Target, a thioredoxin domain-containing protein from Streptophytina: MEGGSAATTNGNEDSAKKGLDGTGLDLPLNRHGNLKSASSDQSLKDILLQIKSSKTPAVVNYGASWCGVCSQILPSFCQLSNNFPKLSFIYADIDECPETTQHIRYTPTFHFYRDGEKVDEMYGAGEERLHDRLWLHS

Starting design, a 66-residue minibinder: VIKIIYKIIKILKKILINSKLSSKEEKILKNIILDLYRLADKLIIYNEKELYSIEKYKKKIKKKKQ

A model of the two together, with the target as the first chain:
């Protein structure tokens, strides 16, 4: 195992921390291994291709380190991954993925995928709006 | 306007959860709620609350360097 976080109690905690380690935030534990971050254009391209090919239901959260409200909603995004274990939750920093995120105009922006297709978008950091989008598309 | 949209959404969510609806009726109501949320998102962009415009941020950074 890689080195654990300060709050490590089991192997799942290491997975959750590893999925969003690049954010530097103290985030809730991800219990289902369905949460990760894209750290480069290539990794984000690979993740998006996998969503399309495997038809995995997913939500992609496009944010930035300079975006305060992106940081504020990220704990809720992590907790939602525990409430929706069948969905893949991806965080992408637009500055780390500049080519793949050229079309993103606002942060945060959420894209919702079902059956390999983008079925919805959400703009802005709203915990209830985010939950309801996930819920209503279920 | 946004507060009113959210009040309507709350009422519609109560109907969705508490009413005996057919599968077709549920789908229609879910789509109405989603469309109201999408309308609210457009209004949030105008007010620039809860989000950042990437283009405006980049212009602000360039102006500070000058």
């Amino acid at each position: 195992m890689e080195g654990g976080s300060a709050a490590t109690t089991n192997g799942n905690e290491d997975s959750a921390k590893k999925g969003l380690d690049g954010t530097g935030l103290d985030l809730p534990l991800n219990r289902h291994g369905n949460l990760k971050s894209a750290s480069s254009d290539q990794s984000l391209k690979d993740i998006l291709l996998q969503i399309k090919s495997s038809k995995t239901p997913a939500v992609v959260n496009y944010g930035a380190s300079w975006c305060g409200v992106c940081s504020q909603i990220l704990p809720s995004f992590c907790q939602l991954s525990n409430n929706f274990p069948k969905l893949s939750f991806i965080y992408a920093d637009i500055d780390e993925c500049p080519e793949t995120t050229q079309h993103i105009r606002y942060t945060p922006t959420f894209h919702f995928y079902r059956d390999g297709e983008k079925v919805d978008e959400m703009y802005g950091a709203g915990e209830e709006r985010l939950h309801d989008r996930l819920w209503l598309h279920s | 306007v946004i507060k009113i949209i959210y009040k309507i959404i709350k009422i519609l969510k109560k109907i969705l959860i508490n009413s005996k609806l057919s599968s077709k009726e549920e789908k229609i109501l879910k789509n109405i709620i989603l469309d109201l949320y999408r309308l609210a998102d457009k209004l949030i962009i105008y007010n620039e609350k809860e989000l950042y415009s990437i283009e405006k941020y980049k212009k602000k950074i360039k102006k500070k360097k000058q």

All structures and changes in binding described here are computational predictions, and none has been confirmed by measurement.

## Mutant 1: Three aliphatic side chains

The Ile17→Ser + Ile33→Glu + Leu51→Ile mutant is predicted to bind far less tightly than the starting design, which serves as the reference until a mutant improves on it. In the reference, Ile17 of binder helix 1 lies against target Trp135, Ile33 of helix 2 against target Leu136, and loop residue Leu51 against target Tyr106, Tyr123 and Gly124. The mutant cannot be placed reliably on the target. Polar groups facing two hydrophobic side chains are a plausible cause, although no mutation is tested alone.

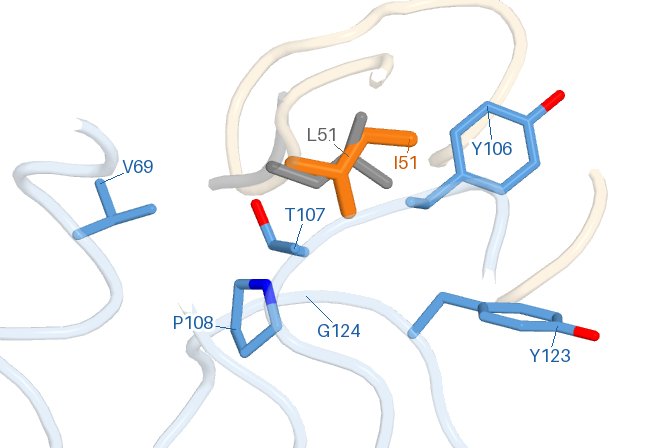
Leu51→Ile, with the old side chain gray, the new one orange, and target residues including Tyr106, Tyr123 and Gly124 blue. In every panel, a dashed line is a polar contact in that particular model; a bond that most other predictions lack is treated as absent in the text.

## Mutant 2: Two charges removed

The Arg38→Gln + Glu50→Ile mutant is expected to bind less strongly than the reference. On helix 2, Gln38 replaces a salt bridge to target Asp120 with a hydrogen bond and packing. In the loop, Glu50 pairs with target Arg129, rests on Gly124 and Ala125, and forms a backbone hydrogen bond with the latter. Ile50 keeps no lasting contact, and the binder shifts, which suggests that the glutamate helps hold the loop in place.

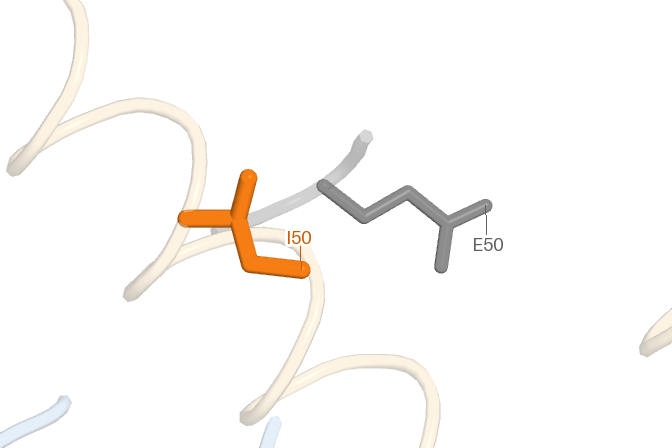
Glu50→Ile, with the old binder superimposed on the new pose and no target residue near enough to be drawn.

## Mutant 3: Along helix 2

The computed effect of Leu34→Lys + Tyr37→Phe + Ile44→Val on binding, judged against the reference, is a large reduction. Leu34 touches target Arg133, Leu136 and His137, whereas lysine retains only Leu136. Phe37 lacks the hydroxyl for a hydrogen bond to target Asp132, and the shorter Val44 only grazes target Arg129. Thinner packing and the missing hydrogen bond may both contribute.

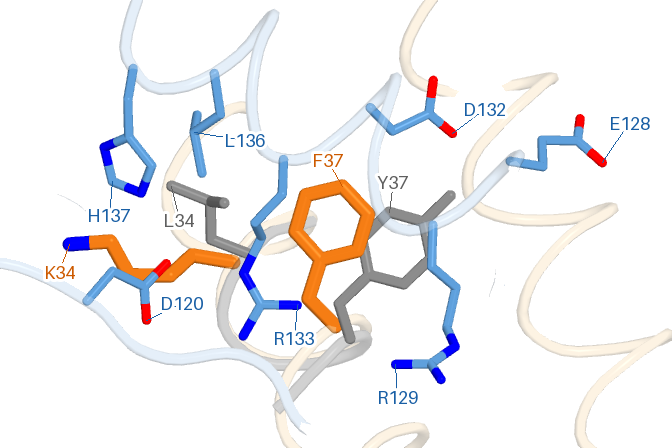
Tyr37→Phe and Leu34→Lys with target residues including Arg129, Asp132, Arg133, Leu136 and His137.

## Mutant 4: Charges beside target Trp135

Owing to Leu16→Glu + Lys30→Arg, the modelled complex weakens greatly. Glu16 on helix 1 still lies against target Trp135, and Arg30 on helix 2 adds packing and a hydrogen bond to that residue's backbone. Binder Lys13 and Ile17, however, lose contact with the tryptophan. A carboxylate is costly to strip of water and may be a poor substitute for leucine beside an indole ring.

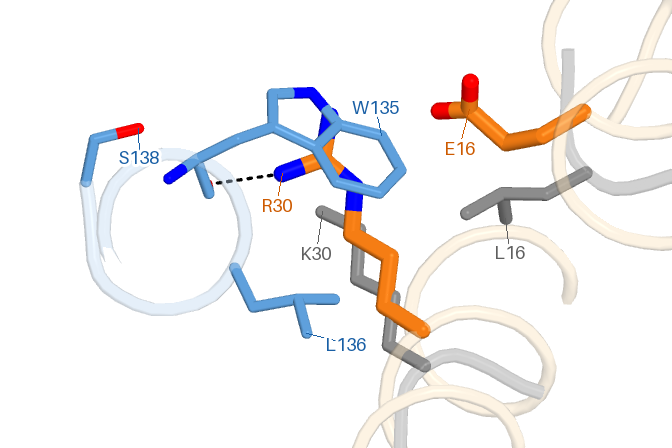
Lys30→Arg and Leu16→Glu with target Trp135, Leu136 and Ser138.

## Mutant 5: Helices 2 and 3

For Arg38→His + Ile54→Ser, predicted binding is weaker than that of the reference. Ile54 on helix 3 nestles among target Trp66, Ile94, Ile104, Arg105, Tyr106 and Thr107. Serine hydrogen-bonds to the target backbone there but gives up the packing, while His38 trades the salt bridge with target Asp120 for a hydrogen bond and packing. The vacated hydrophobic site, the lost ion pair or both could be responsible.

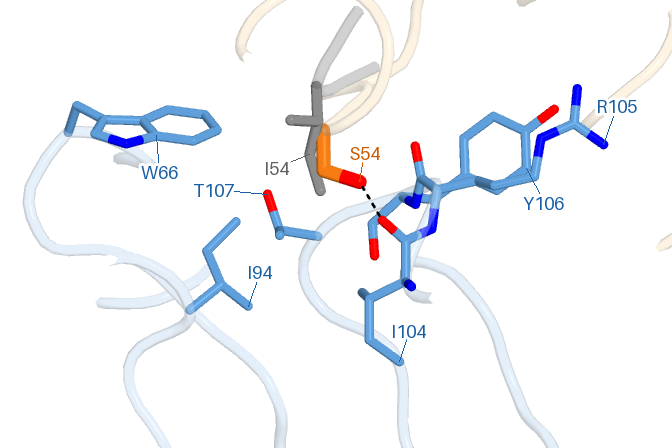
Ile54→Ser with target Trp66, Ile94, Ile104, Arg105, Tyr106 and Thr107.

## Mutant 6: Two smaller side chains

By prediction, the Ile45→Val + Tyr52→Ile mutant may well bind as tightly as the reference, which is retained. Val45 on helix 2 keeps target Tyr106 but loses Tyr123. In the loop, Ile52 gives up target Val69 while preserving contact with Trp66 and Cys67 and the backbone hydrogen bond to Thr107. An aromatic ring therefore seems unnecessary at position 52.

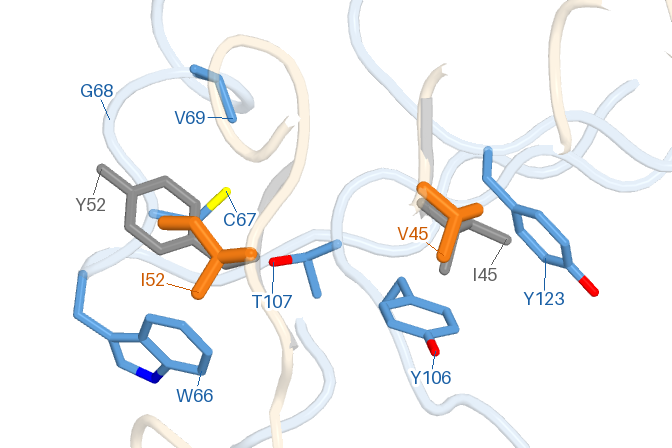
Tyr52→Ile and Ile45→Val with target residues including Trp66, Cys67, Val69, Tyr106 and Tyr123.

## Mutant 7: Arginine and phenylalanine in helix 2

The Leu34→Arg + Tyr37→Phe mutant is expected to bind less strongly than the reference. Arg34 leaves the leucine's partners to lie against target Asp120 and hydrogen-bond to the backbone of Val119. Phe37 again loses the hydrogen bond to target Asp132, although it gains a backbone-mediated one with Arg133. As in mutant 3, binder Lys13 loses its salt bridge to target Glu128. Both mutants alter positions 34 and 37 together, so their contributions remain unresolved.

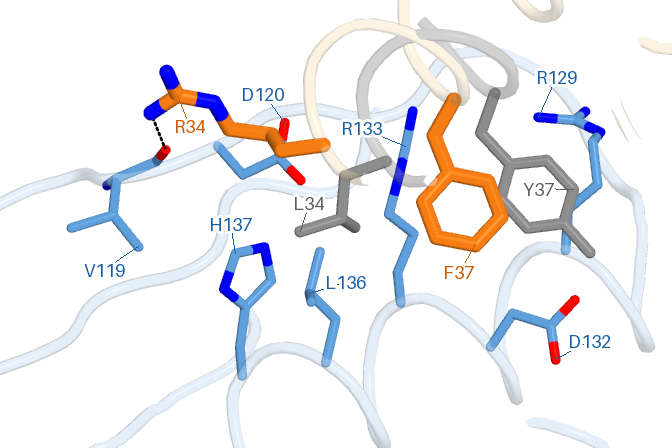
Leu34→Arg and Tyr37→Phe with target residues including Val119, Asp120, Asp132, Arg133 and Leu136.

## Mutant 8: Around target Tyr106

Judged against the reference, the predicted effect of Ile45→Val + Ser53→Pro is a reduction in binding. Both new residues keep their predecessors' contacts, including those with target Tyr106, but binder Glu50 loses its packing on target Gly124 and Ala125 and its backbone hydrogen bond. Since Val45 is tolerated in mutant 6, the likelier cause is proline, whose ring may restrict the shape of the loop.

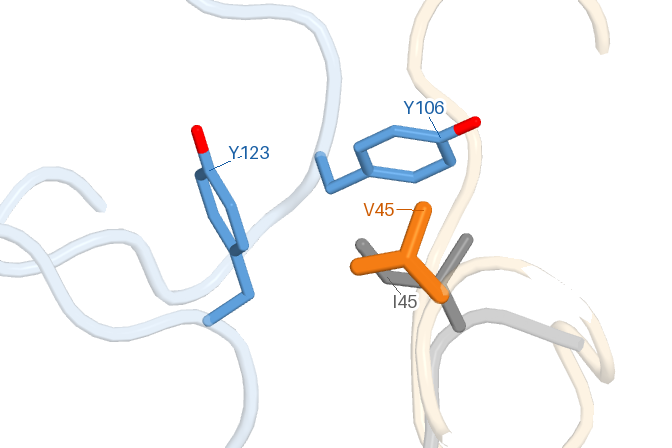
Ile45→Val with target Tyr106 and Tyr123.

## Mutant 9: Helix 1 and the loop

With Leu16→Pro + Glu50→Asn, the complex is predicted to weaken. Pro16 makes no persistent contact, and binder Lys13 and Ile17 also part from target Trp135, as might follow from a proline distorting the helix. Asn50 preserves the backbone hydrogen bond to target Ala125 but, being neutral, cannot form the salt bridge with Arg129. Either loss could matter.

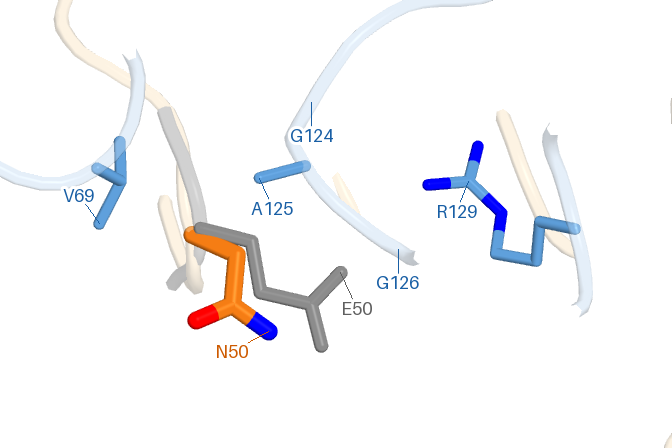
Glu50→Asn with target Val69, Gly124, Ala125, Gly126 and Arg129.

## Mutant 10: Facing two target tryptophans

In the case of Leu16→Met + Tyr57→Thr, computed binding is weaker than that of the reference. Met16 still meets target Trp135, and Thr57 on helix 3 still meets target Trp66. Elsewhere, binder Lys13 and Ile17 lose Trp135, and Leu34 loses target Arg133. These indirect changes, or the smaller surface that threonine offers an indole, may account for the result.

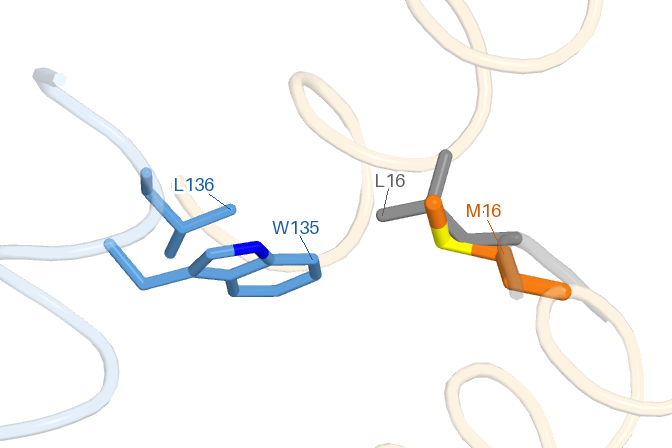
Leu16→Met with target Trp135 and Leu136.

## Mutant 11: Two methionines

The Lys30→Met + Leu34→Met mutant is predicted to bind less tightly than the reference. Both helix 2 positions remain against target Leu136, and Met34 keeps target His137 but no longer touches Arg133. That loss is not a sufficient explanation by itself, although branched leucine may fit this surface better than flexible methionine.

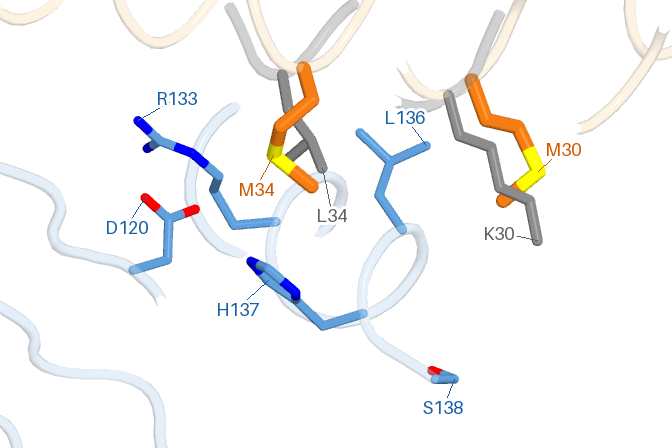
Leu34→Met and Lys30→Met with target residues including Arg133, Leu136 and His137.

## Mutant 12: Two hydroxyls removed

The Tyr6→Phe + Tyr52→Phe mutant is expected to bind about as strongly as the reference and is not carried forward. Phe6 on helix 1 loses a hydrogen bond to target Arg129 but still lies against it, and Phe52 reproduces the tyrosine's contacts. Both hydroxyls appear dispensable. Binder Leu34 also loses target Arg133, here without evident cost.

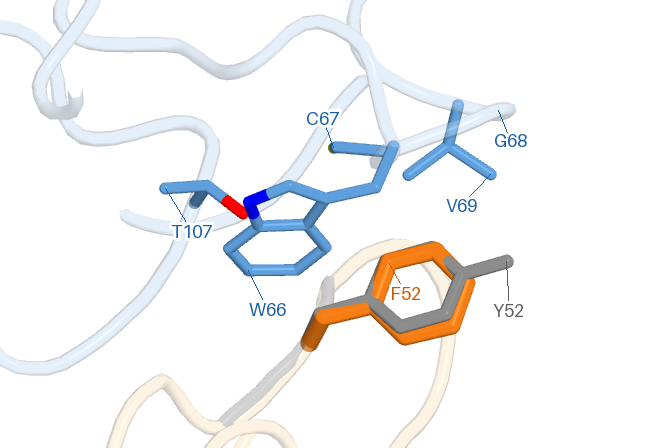
Tyr52→Phe with target Trp66, Cys67, Gly68, Val69 and Thr107.

## Mutant 13: Aliphatic substitutions

The predicted effect of Ile44→Leu + Tyr52→Ile on binding is an improvement, and this mutant becomes the reference. Leu44 on helix 2 rests against target Arg129, as isoleucine does. Ile52 behaves as in mutant 6, keeping target Trp66, Cys67 and Thr107 while losing Val69. The contacts do not explain the gain. Leucine's greater helix propensity may help, but mutant 6 also carries Val45 and so does not isolate it.

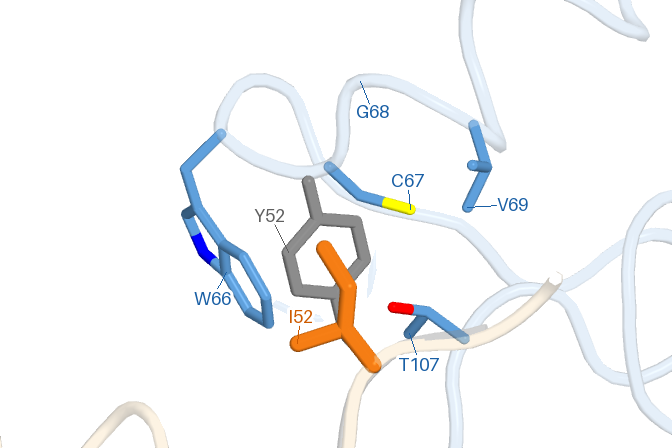
Tyr52→Ile with target Trp66, Cys67, Gly68, Val69 and Thr107.

## Mutant 14: Helices 1 and 2

Owing to Tyr6→Leu + Ile33→Pro + Arg38→Glu, the modelled complex becomes much weaker than the new reference. The original residues meet target Arg129, Leu136 and Asp120, respectively, but no dependable binding geometry emerges for the mutant. On chemical grounds, proline may disrupt helix 2, and Glu38 would turn attraction to target Asp120 into repulsion.

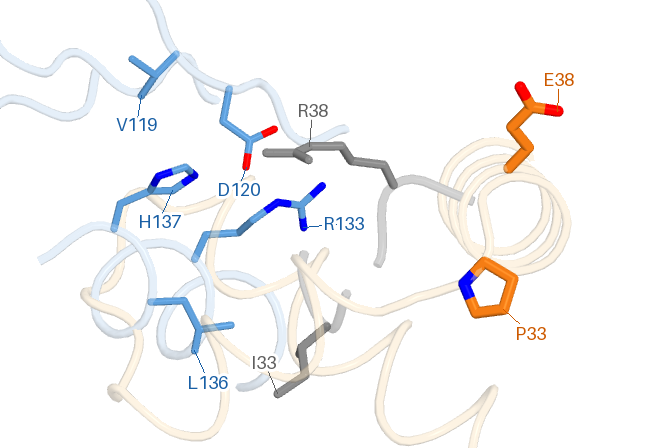
Arg38→Glu and Ile33→Pro, superimposed on the reference pose, with target residues including Asp120, Arg133 and Leu136.

## Mutant 15: Alanine and methionine in helix 2

For Lys30→Ala + Leu39→Met, predicted binding is stronger than that of the reference, and both mutations are carried forward. Ala30 touches target Leu136 as lysine does, and position 39 has no persistent target contact before or after. No new favorable contact accounts for the result. An effect on the helix itself is possible, since alanine suits helical backbones.

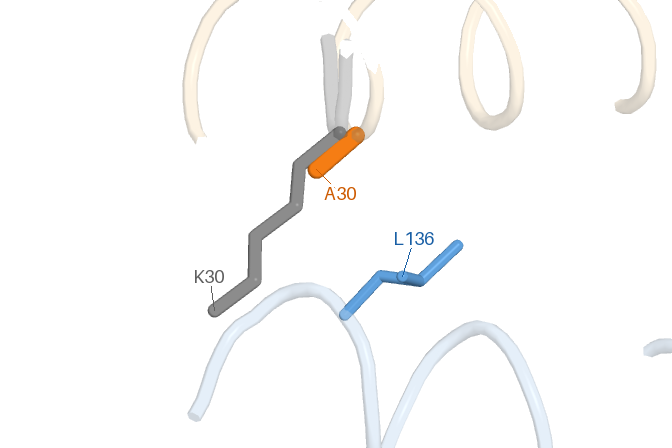
Lys30→Ala with target Leu136.

## Mutant 16: Helix 2 and the loop

By prediction, the Ala40→Val + Lys42→Met + Leu51→Val mutant may well bind more tightly than the reference, which it replaces. Two helix positions without steady contacts now join the interface, Val40 against target Arg129 and Met42 against target Tyr123. Val51 keeps target Tyr106 and picks up Gly124. Binder Glu50 also gains a hydrogen bond to the backbone of target Gly126, although binder Ala30 and Leu44 lose their contacts. The new nonpolar packing plausibly helps, but the credit belongs to the mutations as a set.

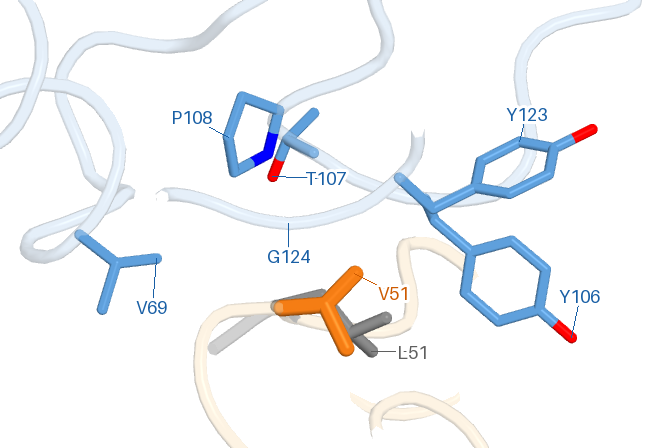
Leu51→Val with target residues including Tyr106, Tyr123 and Gly124.

## Mutant 17: Around target Arg133

The Leu34→Gln + Asp41→Trp mutant is expected to bind far less strongly than the reference. Asp41 on helix 2 forms salt bridges with target Arg129 and Arg133, hydrogen-bonds to the backbone of Tyr123 and lies against Met122. A bulky, neutral indole is unlikely to fill that role, and Gln34 would bring a polar group to target Leu136. Both explanations are inferences, as the mutant has no trustworthy placement on the target.

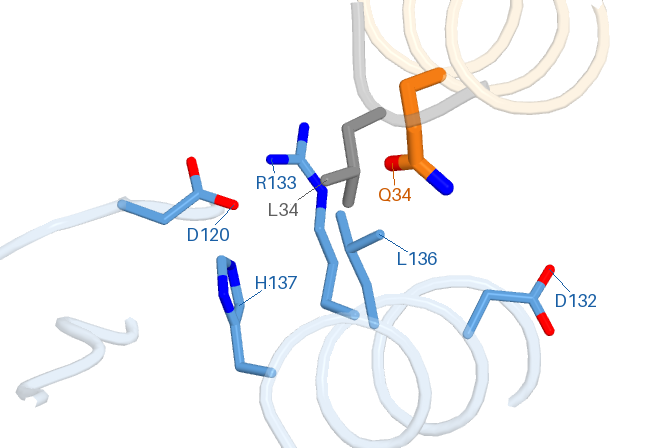
Leu34→Gln with target Asp120, Asp132, Arg133, Leu136 and His137.

## Mutant 18: An isomer and a carboxylate

The computed effect of Leu16→Ile + Ser53→Asp on binding is neutral, and the reference stands. Ile16 maintains contact with target Trp135, and Asp53 with target Tyr106. Binder Lys58 gains a salt bridge to target Asp95, while Val51 loses target Gly124. Both positions appear to accept these substitutions, and the added ion pair brings no net advantage.

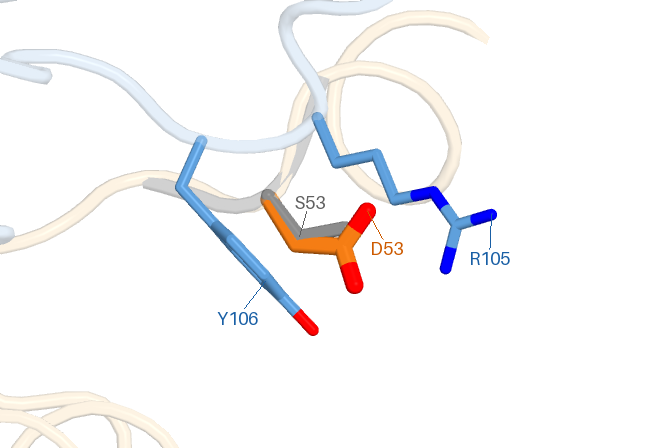
Ser53→Asp with target Arg105 and Tyr106.

## Mutant 19: Two loop positions

With Lys49→Glu + Ile52→Val, the complex is predicted to hold about as well as before, and the reference is kept. Position 49 has no lasting target contact with either charge. Val52 loses target Cys67 and Val69 but keeps Trp66 and the backbone hydrogen bond to Thr107. Every residue tried at position 52 shares these retained interactions, which may explain its tolerance.

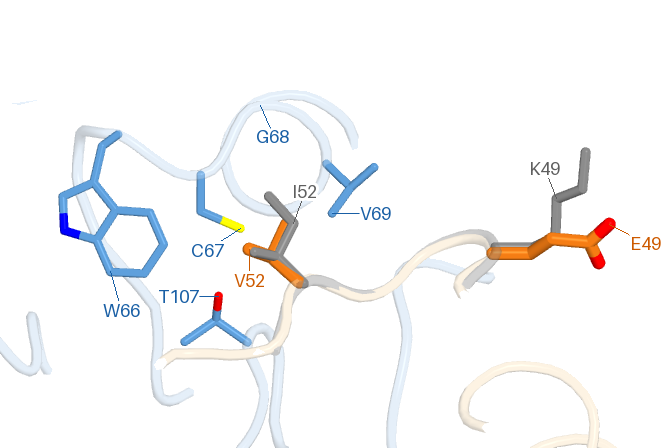
Ile52→Val and Lys49→Glu with target Trp66, Cys67, Gly68, Val69 and Thr107.

## What the target asks of a binder

The best design overall is mutant 16, which is predicted to bind far better than the starting design, through a confidently modelled interface. It carries Lys30→Ala + Leu39→Met + Ala40→Val + Lys42→Met + Ile44→Leu + Leu51→Val + Tyr52→Ile.

Final sequence: VIKIIYKIIKILKKILINSKLSSKEEKILANIILDLYRMVDMLLIYNEKEVISIEKYKKKIKKKKQ

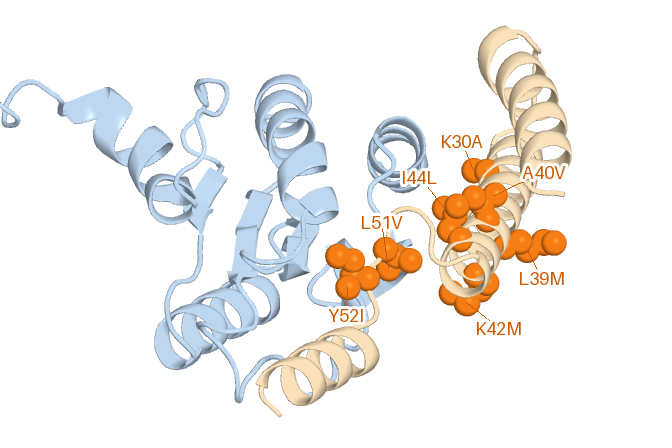
The final complex, with the target pale blue, the binder pale orange and the side chains that differ from the starting design as orange spheres.

The predictions favor a charge-matched center with hydrophobic packing on either side. At the center, they favor carboxylates at binder positions 41 and 50, both paired with target Arg129 and the first also with Arg133. They also favor keeping Arg38 opposite target Asp120 and Tyr37 hydrogen-bonded to target Asp132.

On one side, target Trp135 and Leu136 are best served by branched aliphatic residues at binder positions 16, 17, 33 and 34. On the other, Ile54 fills the site around target Ile94 and Ile104, while binder positions 50, 52 and 54 pair their backbones with the target's. Position 52 accepts aromatic or aliphatic side chains against target Trp66. Nonpolar residues at positions 40 and 42, introduced with Val51, extend the favored interface over target Arg129 and Tyr123.

The predictions disfavor polar or charged replacements for the aliphatic anchors, loss of the central salt bridges, and proline at binder positions 16, 33 or 53. Because every mutant combines mutations, these preferences are inferred from patterns across the series and are not established for any single residue.